Designing a helical minibinder against a ThsB TIR-like protein

The target was a bacterial Thoeris protein, ThsB, which contains a TIR-like domain. The site was a mostly helical surface, with aromatic and aliphatic side chains in the middle and polar residues and loops at its edges.

Target sequence: MAKKKVFVSFDYTNDKHYKFLLNAWDANKNLDFVFNDCSSDEIQSNNIPTIRGGLTRRINTTTYTLVIVGKEANKQHKDHVDIGYKNWINFEVAKSKEHGNKLVAVKLDKSYESPDQLLNSGAKWAMSFSQDAIIKALNEA

Starting minibinder, 63 residues: QLTKSQRLQEYILELLREFERRIRNGEPVDEKEADRIFDKLFKELQRLLKEEAEEEEEEEENQ

Every structure here was predicted, and every change in binding was computed from those structures rather than measured.

The binder began with two helices against the site. On helix 1, Leu13 and Leu16 together covered target His17, Tyr18, Leu21 and Phe129, while Gln9 hydrogen-bonded to target Trp25 and Gln131, and Glu20 to target Tyr18. On helix 2, Asp35 formed a salt bridge with target Lys16, Phe38 lay against target His17, and Phe42 met target His17, Phe20 and Leu21. Later turns followed the target from Ala24 to Asn30. All substitutions below were in the binder, each set made on the best design so far.

The first variant combined I23K and L49I, and it scored above the starting design. On helix 1, Ile23 had made no lasting contact, whereas Lys23 hydrogen-bonded to the backbone of target Asn14 and had a backbone hydrogen bond with target Lys71. On helix 2, Ile49 kept target Ala27 and traded Trp25 and Asn28 for Ala24. Binder Arg17, Glu20 and Arg24 also gained contacts, so broader engagement of helix 1 may have helped. Both substitutions were carried forward.

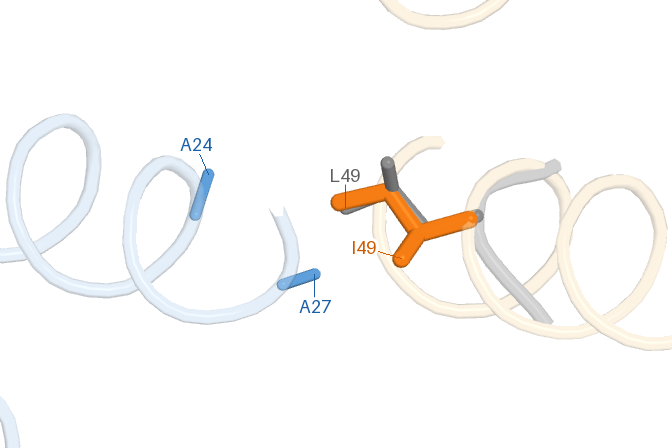
L49I beside target Ala24 and Ala27, with the old binder laid onto the new pose, the old side chain in gray, the new one in orange and target residues in blue. Throughout, dashed lines are the polar contacts of just the one model drawn; only those that persist from model to model count as bonds in the text.

With L13P, E20G, R24K and F38M, the modelled interaction got far weaker, and the binder could not be placed reliably. Leu13 had rested on target Leu21 and Phe129, and Glu20 had hydrogen-bonded to target Tyr18 and Tyr112. Proline and glycine remove those side chains and both tend to destabilize helices, so damage to helix 1 was a plausible cause.

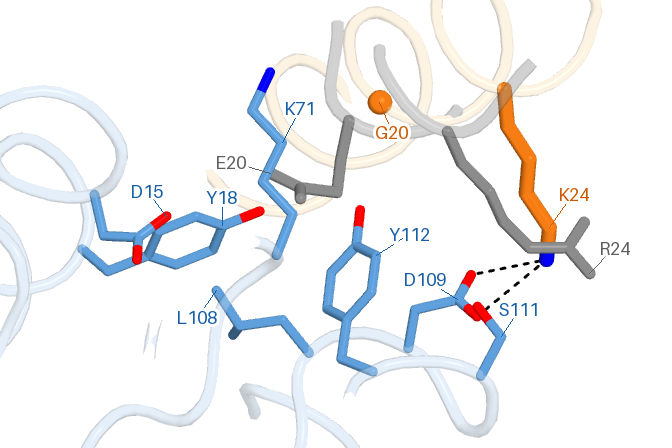
R24K and E20G, with target residues including Tyr18, Asp109 and Tyr112.

The pair Q9N and A53L scored below the best design so far. Gln9 had touched target Leu21 and hydrogen-bonded to Trp25, but asparagine, one carbon shorter, only grazed them. Leu53 brushed target Ala27 where alanine had made no steady contact. Either the lost reach or the added bulk could have been responsible.

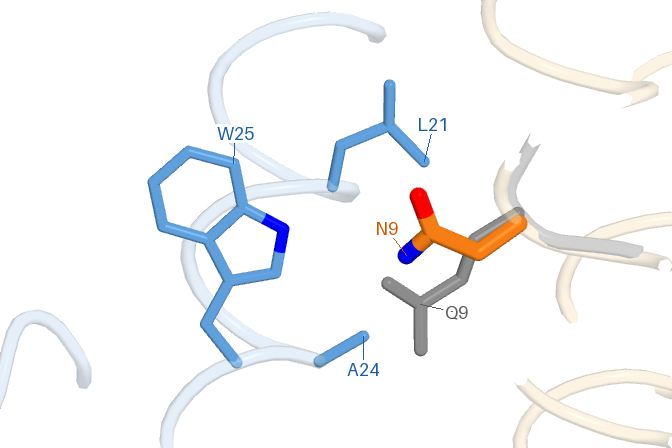
Q9N beside target Leu21, Ala24 and Trp25.

L16F, K23E and F38S made the modelled interaction much weaker. Phe16 kept target His17 and Leu21 but lost Tyr18, Glu23 made neither of the lysine's hydrogen bonds, and Ser38 hardly reached target His17, which Phe38 had covered. The binder also shifted. A small polar residue at position 38 probably left that ring poorly covered, though its effect was not isolated.

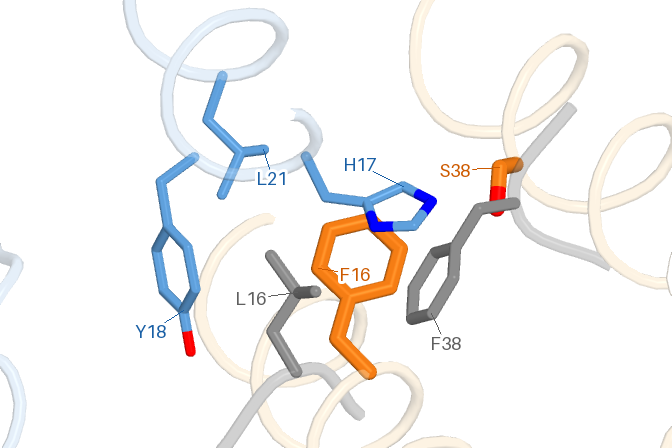
L16F and F38S with target His17, Tyr18 and Leu21.

A variant carrying E20Y, R24Q, F38M and F42A scored far below the best design so far. In an altered pose, Tyr20 lay against target Tyr18 and Met38 still met target His17, but Gln24 lost the arginine's salt bridge to target Asp109. Ala42 gave up all the phenylalanine's packing against target His17, Phe20 and Leu21, which suggested a costly gap in the middle of the interface.

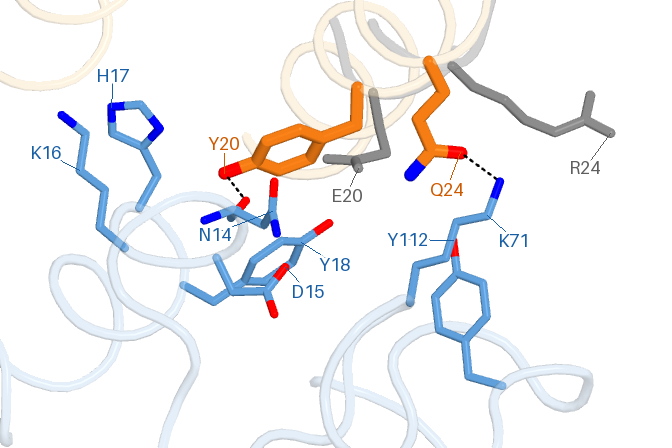
E20Y and R24Q near target Asn14, Tyr18 and Lys71, with the old binder laid onto the new pose.

Next came Q9R, D35R, F42M and I49M, and the modelled interaction weakened sharply. No trustworthy pose emerged, leaving only the old contacts to reason from. Asp35 had paired with target Lys16, so arginine there may have turned attraction into repulsion. The other substitutions simultaneously replaced the binder's partners for target Trp25, Phe20 and Ala27.

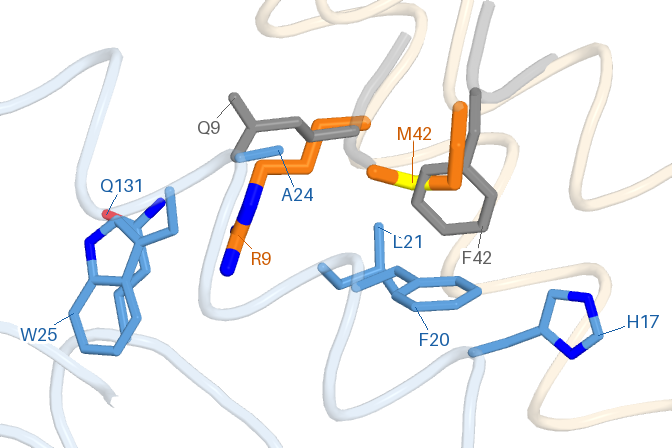
Q9R and F42M with target residues including Phe20, Leu21 and Trp25.

R17E, E20V, F38I and L45H together scored far below the best design so far, with the binder's placement left uncertain. Arg17 had hydrogen-bonded to the backbone of target Phe129, a donor role that a glutamate side chain cannot normally fill. Leu45 had covered the methyl group of target Ala24, which may suit the more polar histidine less well. Neither explanation could be checked against new contacts.

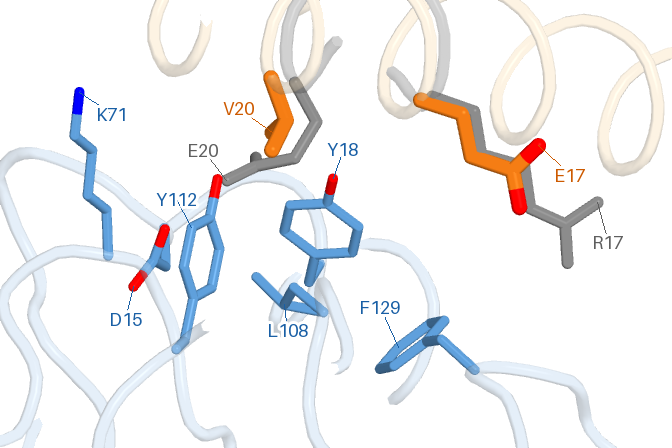
E20V and R17E near target Tyr18, Tyr112 and Phe129, with the variant laid onto the earlier design's pose.

After Q9F, R24K and L45N, the modelled interaction was weaker. Lys24 preserved the salt bridge to target Asp109. Phe9 lay against target Leu21, Ala24 and Trp25 but lacked the glutamine's hydrogen bond. Asn45 scarcely reached target Ala24, and binder Ile49 lost its contact there too. The missing hydrogen bond and the loss of leucine's nonpolar packing were both plausible costs.

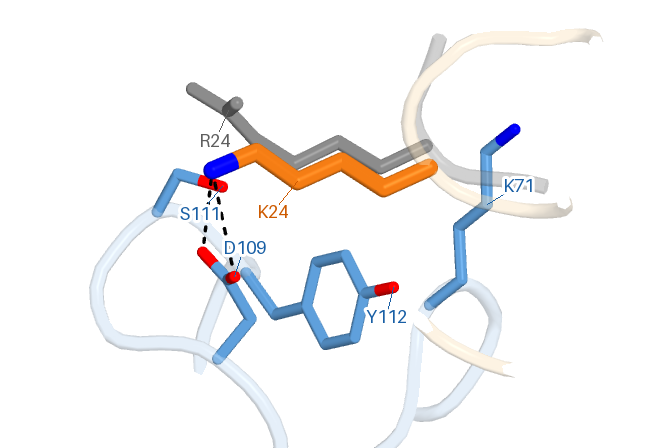
R24K with target Lys71, Asp109, Ser111 and Tyr112.

The helix 1 substitutions L16V, E20L and R24F scored far below the best design so far and gave no dependable pose. They shortened a side chain lying on target His17, Tyr18 and Leu21, and removed polar links to target Tyr18, Tyr112 and Asp109. The old contacts alone could not show which change mattered.

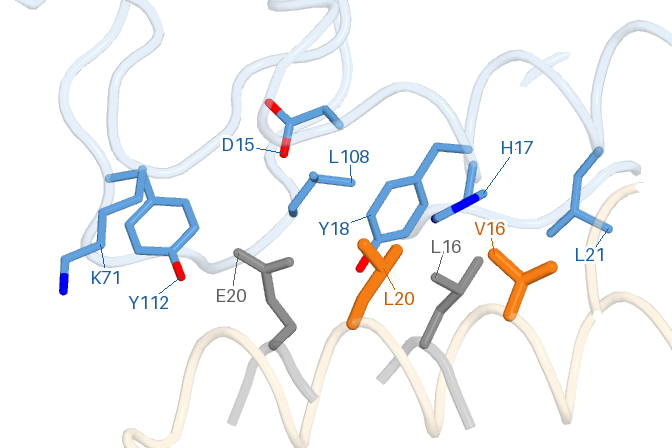
E20L and L16V near target His17, Tyr18, Leu21 and Tyr112, with the variant laid onto the earlier design's pose.

At the same positions, L16M, E20L and R24A left the modelled interaction about unchanged. Met16 kept the leucine's partners, Leu20 rested on target Tyr18 without hydrogen bonds, and Ala24 lost the salt bridge. The binder shifted and gained contacts with target His17, Tyr18 and Trp25, perhaps in compensation. Since E20L appeared here too, the preceding result more likely involved Val16, Phe24 or the combination. The variant was not kept.

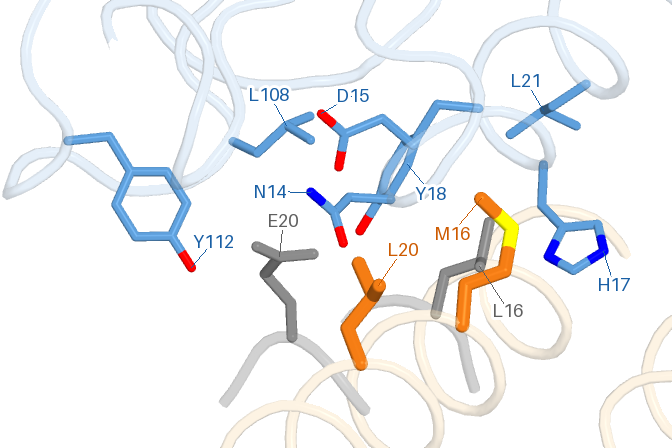
E20L and L16M with target residues including His17, Tyr18 and Leu21.

On helix 2, F38Y with F42V scored below the best design so far. Tyr38 still lay against target His17, but Val42 held only target Phe20, losing His17 and Leu21. As the pose moved, binder Arg17 and Glu20 lost hydrogen bonds to target Phe129 and Tyr112. Valine may have been too small for this central position, although the tyrosine could also have contributed.

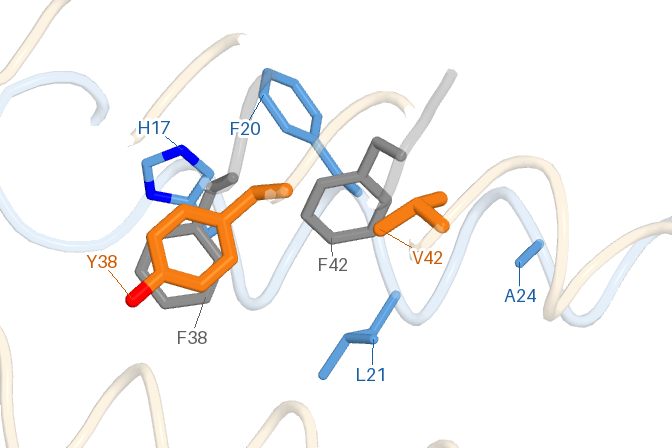
F42V and F38Y with target His17, Phe20, Leu21 and Ala24.

I12L, L16V, E20A and D35E scored about level with the best design so far and were set aside. Leu12 kept target Leu21, while Val16 lost it but held target His17 and Tyr18. Glu35 preserved the salt bridge to target Lys16 and added a hydrogen bond to His17. Ala20 made no lasting contact in the shifted pose, again suggesting that the glutamate's hydrogen bonds were dispensable, perhaps because its charge sat close to target Asp15.

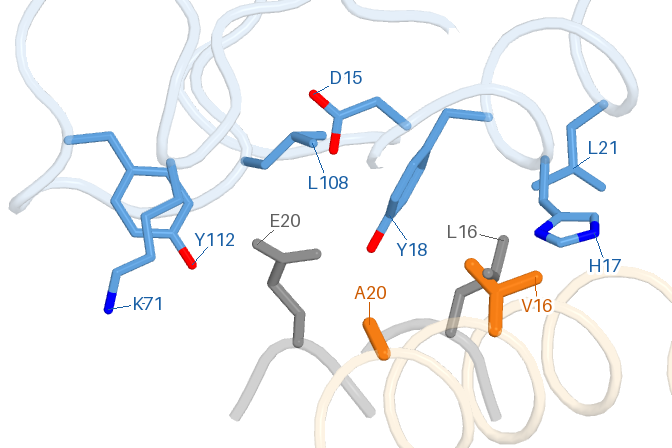
L16V and E20A with target residues including Asp15, His17 and Tyr18.

With L16I, F19Y and F42I, the modelled interaction got stronger. Ile16 kept target His17 and Tyr18 but lost Leu21, Tyr19 just brushed target His17, and Ile42 retained only target Phe20. The binder resettled, with Leu13 and Glu20 packing against target Tyr18 while hydrogen bonds to target Phe129 and Tyr112 disappeared. Isoleucine may have filled position 42 better than valine, but their contacts were alike and did not clearly explain the gain. All three substitutions were carried forward.

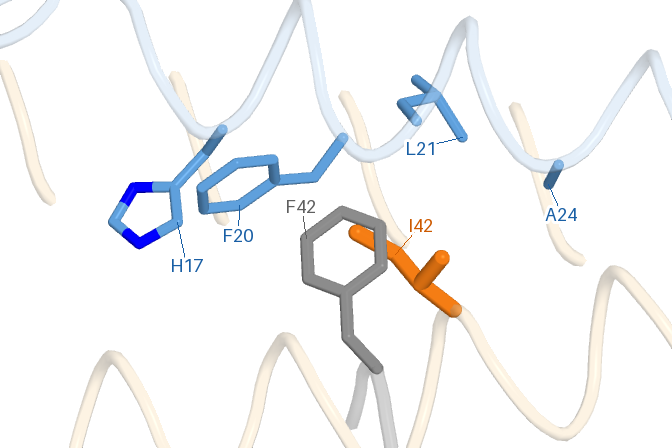
F42I with target His17, Phe20, Leu21 and Ala24.

Q9N and F38I made no appreciable difference to the modelled interaction and were not adopted. Asn9 lost the glutamine's packing but this time kept the hydrogen bond to target Trp25, and Ile38 took over the contact with target His17. That surviving bond, or the absence of Leu53, might explain why Q9N fared differently here.

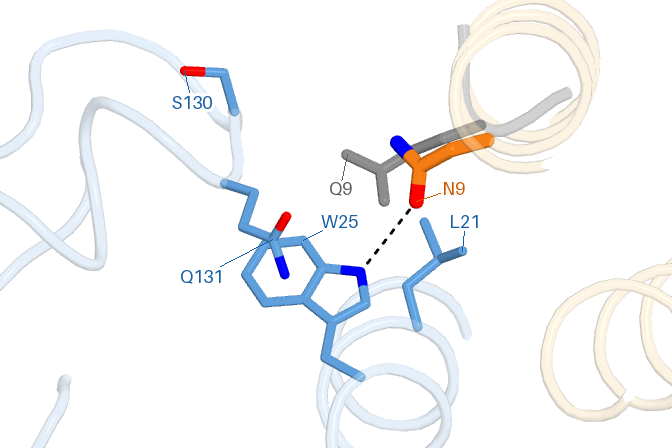
Q9N with target Leu21, Trp25, Ser130 and Gln131.

A variant with Q46K and K50E roughly tied with the best design so far, which stayed in place. Lys46 kept the glutamine's contact with target Ala24 and added Ala27. Binder position 50 only skimmed target Ala27 with either charge, consistent with a peripheral role.

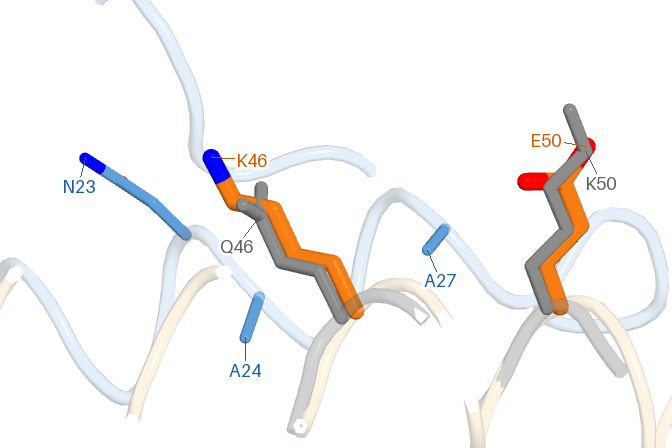
Q46K and K50E with target Asn23, Ala24 and Ala27.

Combining F38I, D39I, Q46K and E52D strengthened the modelled interaction. Ile38 and Lys46 maintained the contacts with target His17 and Ala24, and position 52 had no steady partner before or after. Asp39 had also lacked one, but Ile39 packed against target Phe20. Because F38I and Q46K had each appeared in a neutral variant, this new hydrophobic contact was the likeliest contributor, though it was never tested alone. All four substitutions were kept.

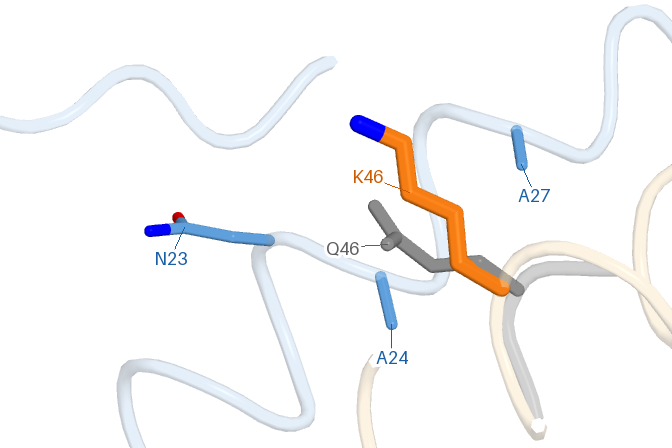
Q46K with target Asn23, Ala24 and Ala27.

I16V, I39W and A53N scored below the best design so far. Val16 still met target His17 and Tyr18, and Trp39 still met target Phe20. Asn53 exchanged the alanine's packing on target Asn28 for contact with Lys29 and a hydrogen bond to the Ala27 backbone. These contacts did not explain the decline, although the poor helix-forming tendency of asparagine or the bulk of tryptophan may have played a part.

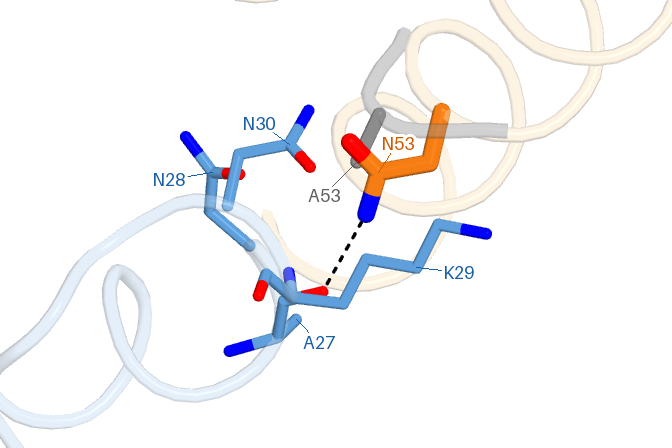
A53N with target Ala27, Asn28, Lys29 and Asn30.

With L13I, K46R, E54D and E56Y, the modelled interaction held about steady. Ile13 kept target Phe129 but lost Tyr18 and Leu21. Arg46 left target Ala24 for Ala27 and a hydrogen bond to the Asn23 backbone, Asp54 formed a salt bridge with target Lys29, and Tyr56 remained at the fringe of target Asn30. Polar gains at the edge may have offset lost central packing. The variant was not kept.

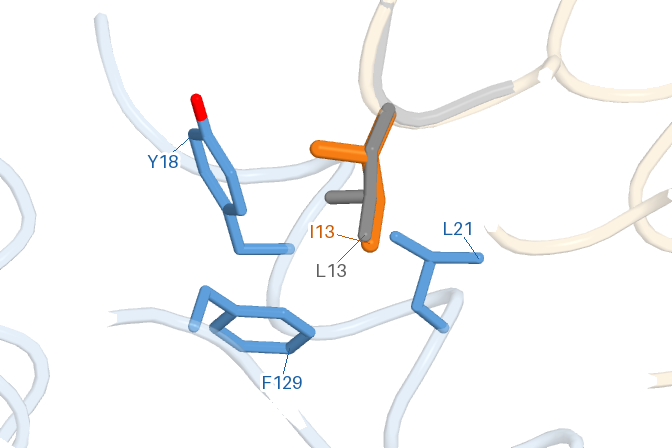
L13I with target Tyr18, Leu21 and Phe129.

The best design overall carried L16I, F19Y, I23K, F38I, D39I, F42I, Q46K, L49I and E52D. It scored far above the start, and its interface was predicted with confidence.

Final sequence: QLTKSQRLQEYILELIREYERRKRNGEPVDEKEADRIIIKLIKELKRLIKEDAEEEEEEEENQ

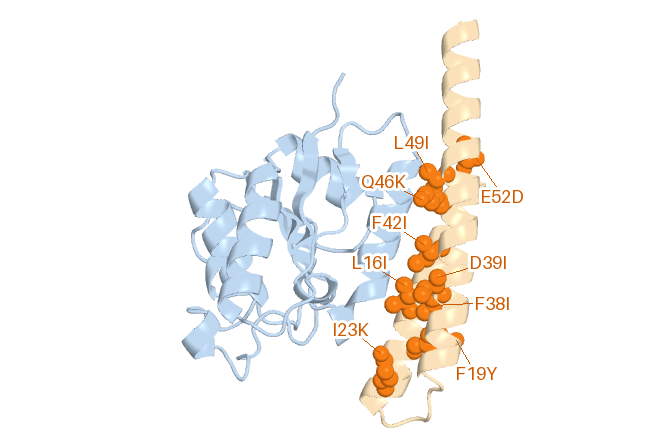
The whole final complex, with the target in pale blue, the binder in pale orange and side chains that differ from the start as orange spheres.

The predictions favored a continuous face of medium-sized aliphatic side chains. On helix 1, Ile12, Leu13 and Ile16 covered target His17, Tyr18, Leu21 and Phe129. On helix 2, isoleucines at 38, 39 and 42 covered target His17, Phe20 and Leu21, with no aromatic ring needed, and Leu45 and Ile49 extended the face over target Ala24 and its neighbors. Around this core, the higher-scoring designs kept an amide at binder position 9 for target Trp25 and an acid at 35 for target Lys16. Binder positions 20, 24, 46 and 50 accepted quite different side chains in some combinations.

What to avoid was less certain, because substitutions always came in groups. The predictions disfavored variants that put proline or glycine in helix 1, small side chains at binder positions 38 or 42, a positive charge at 35, polar residues at 45, arginine or phenylalanine at 9, or larger replacements for alanine at 53.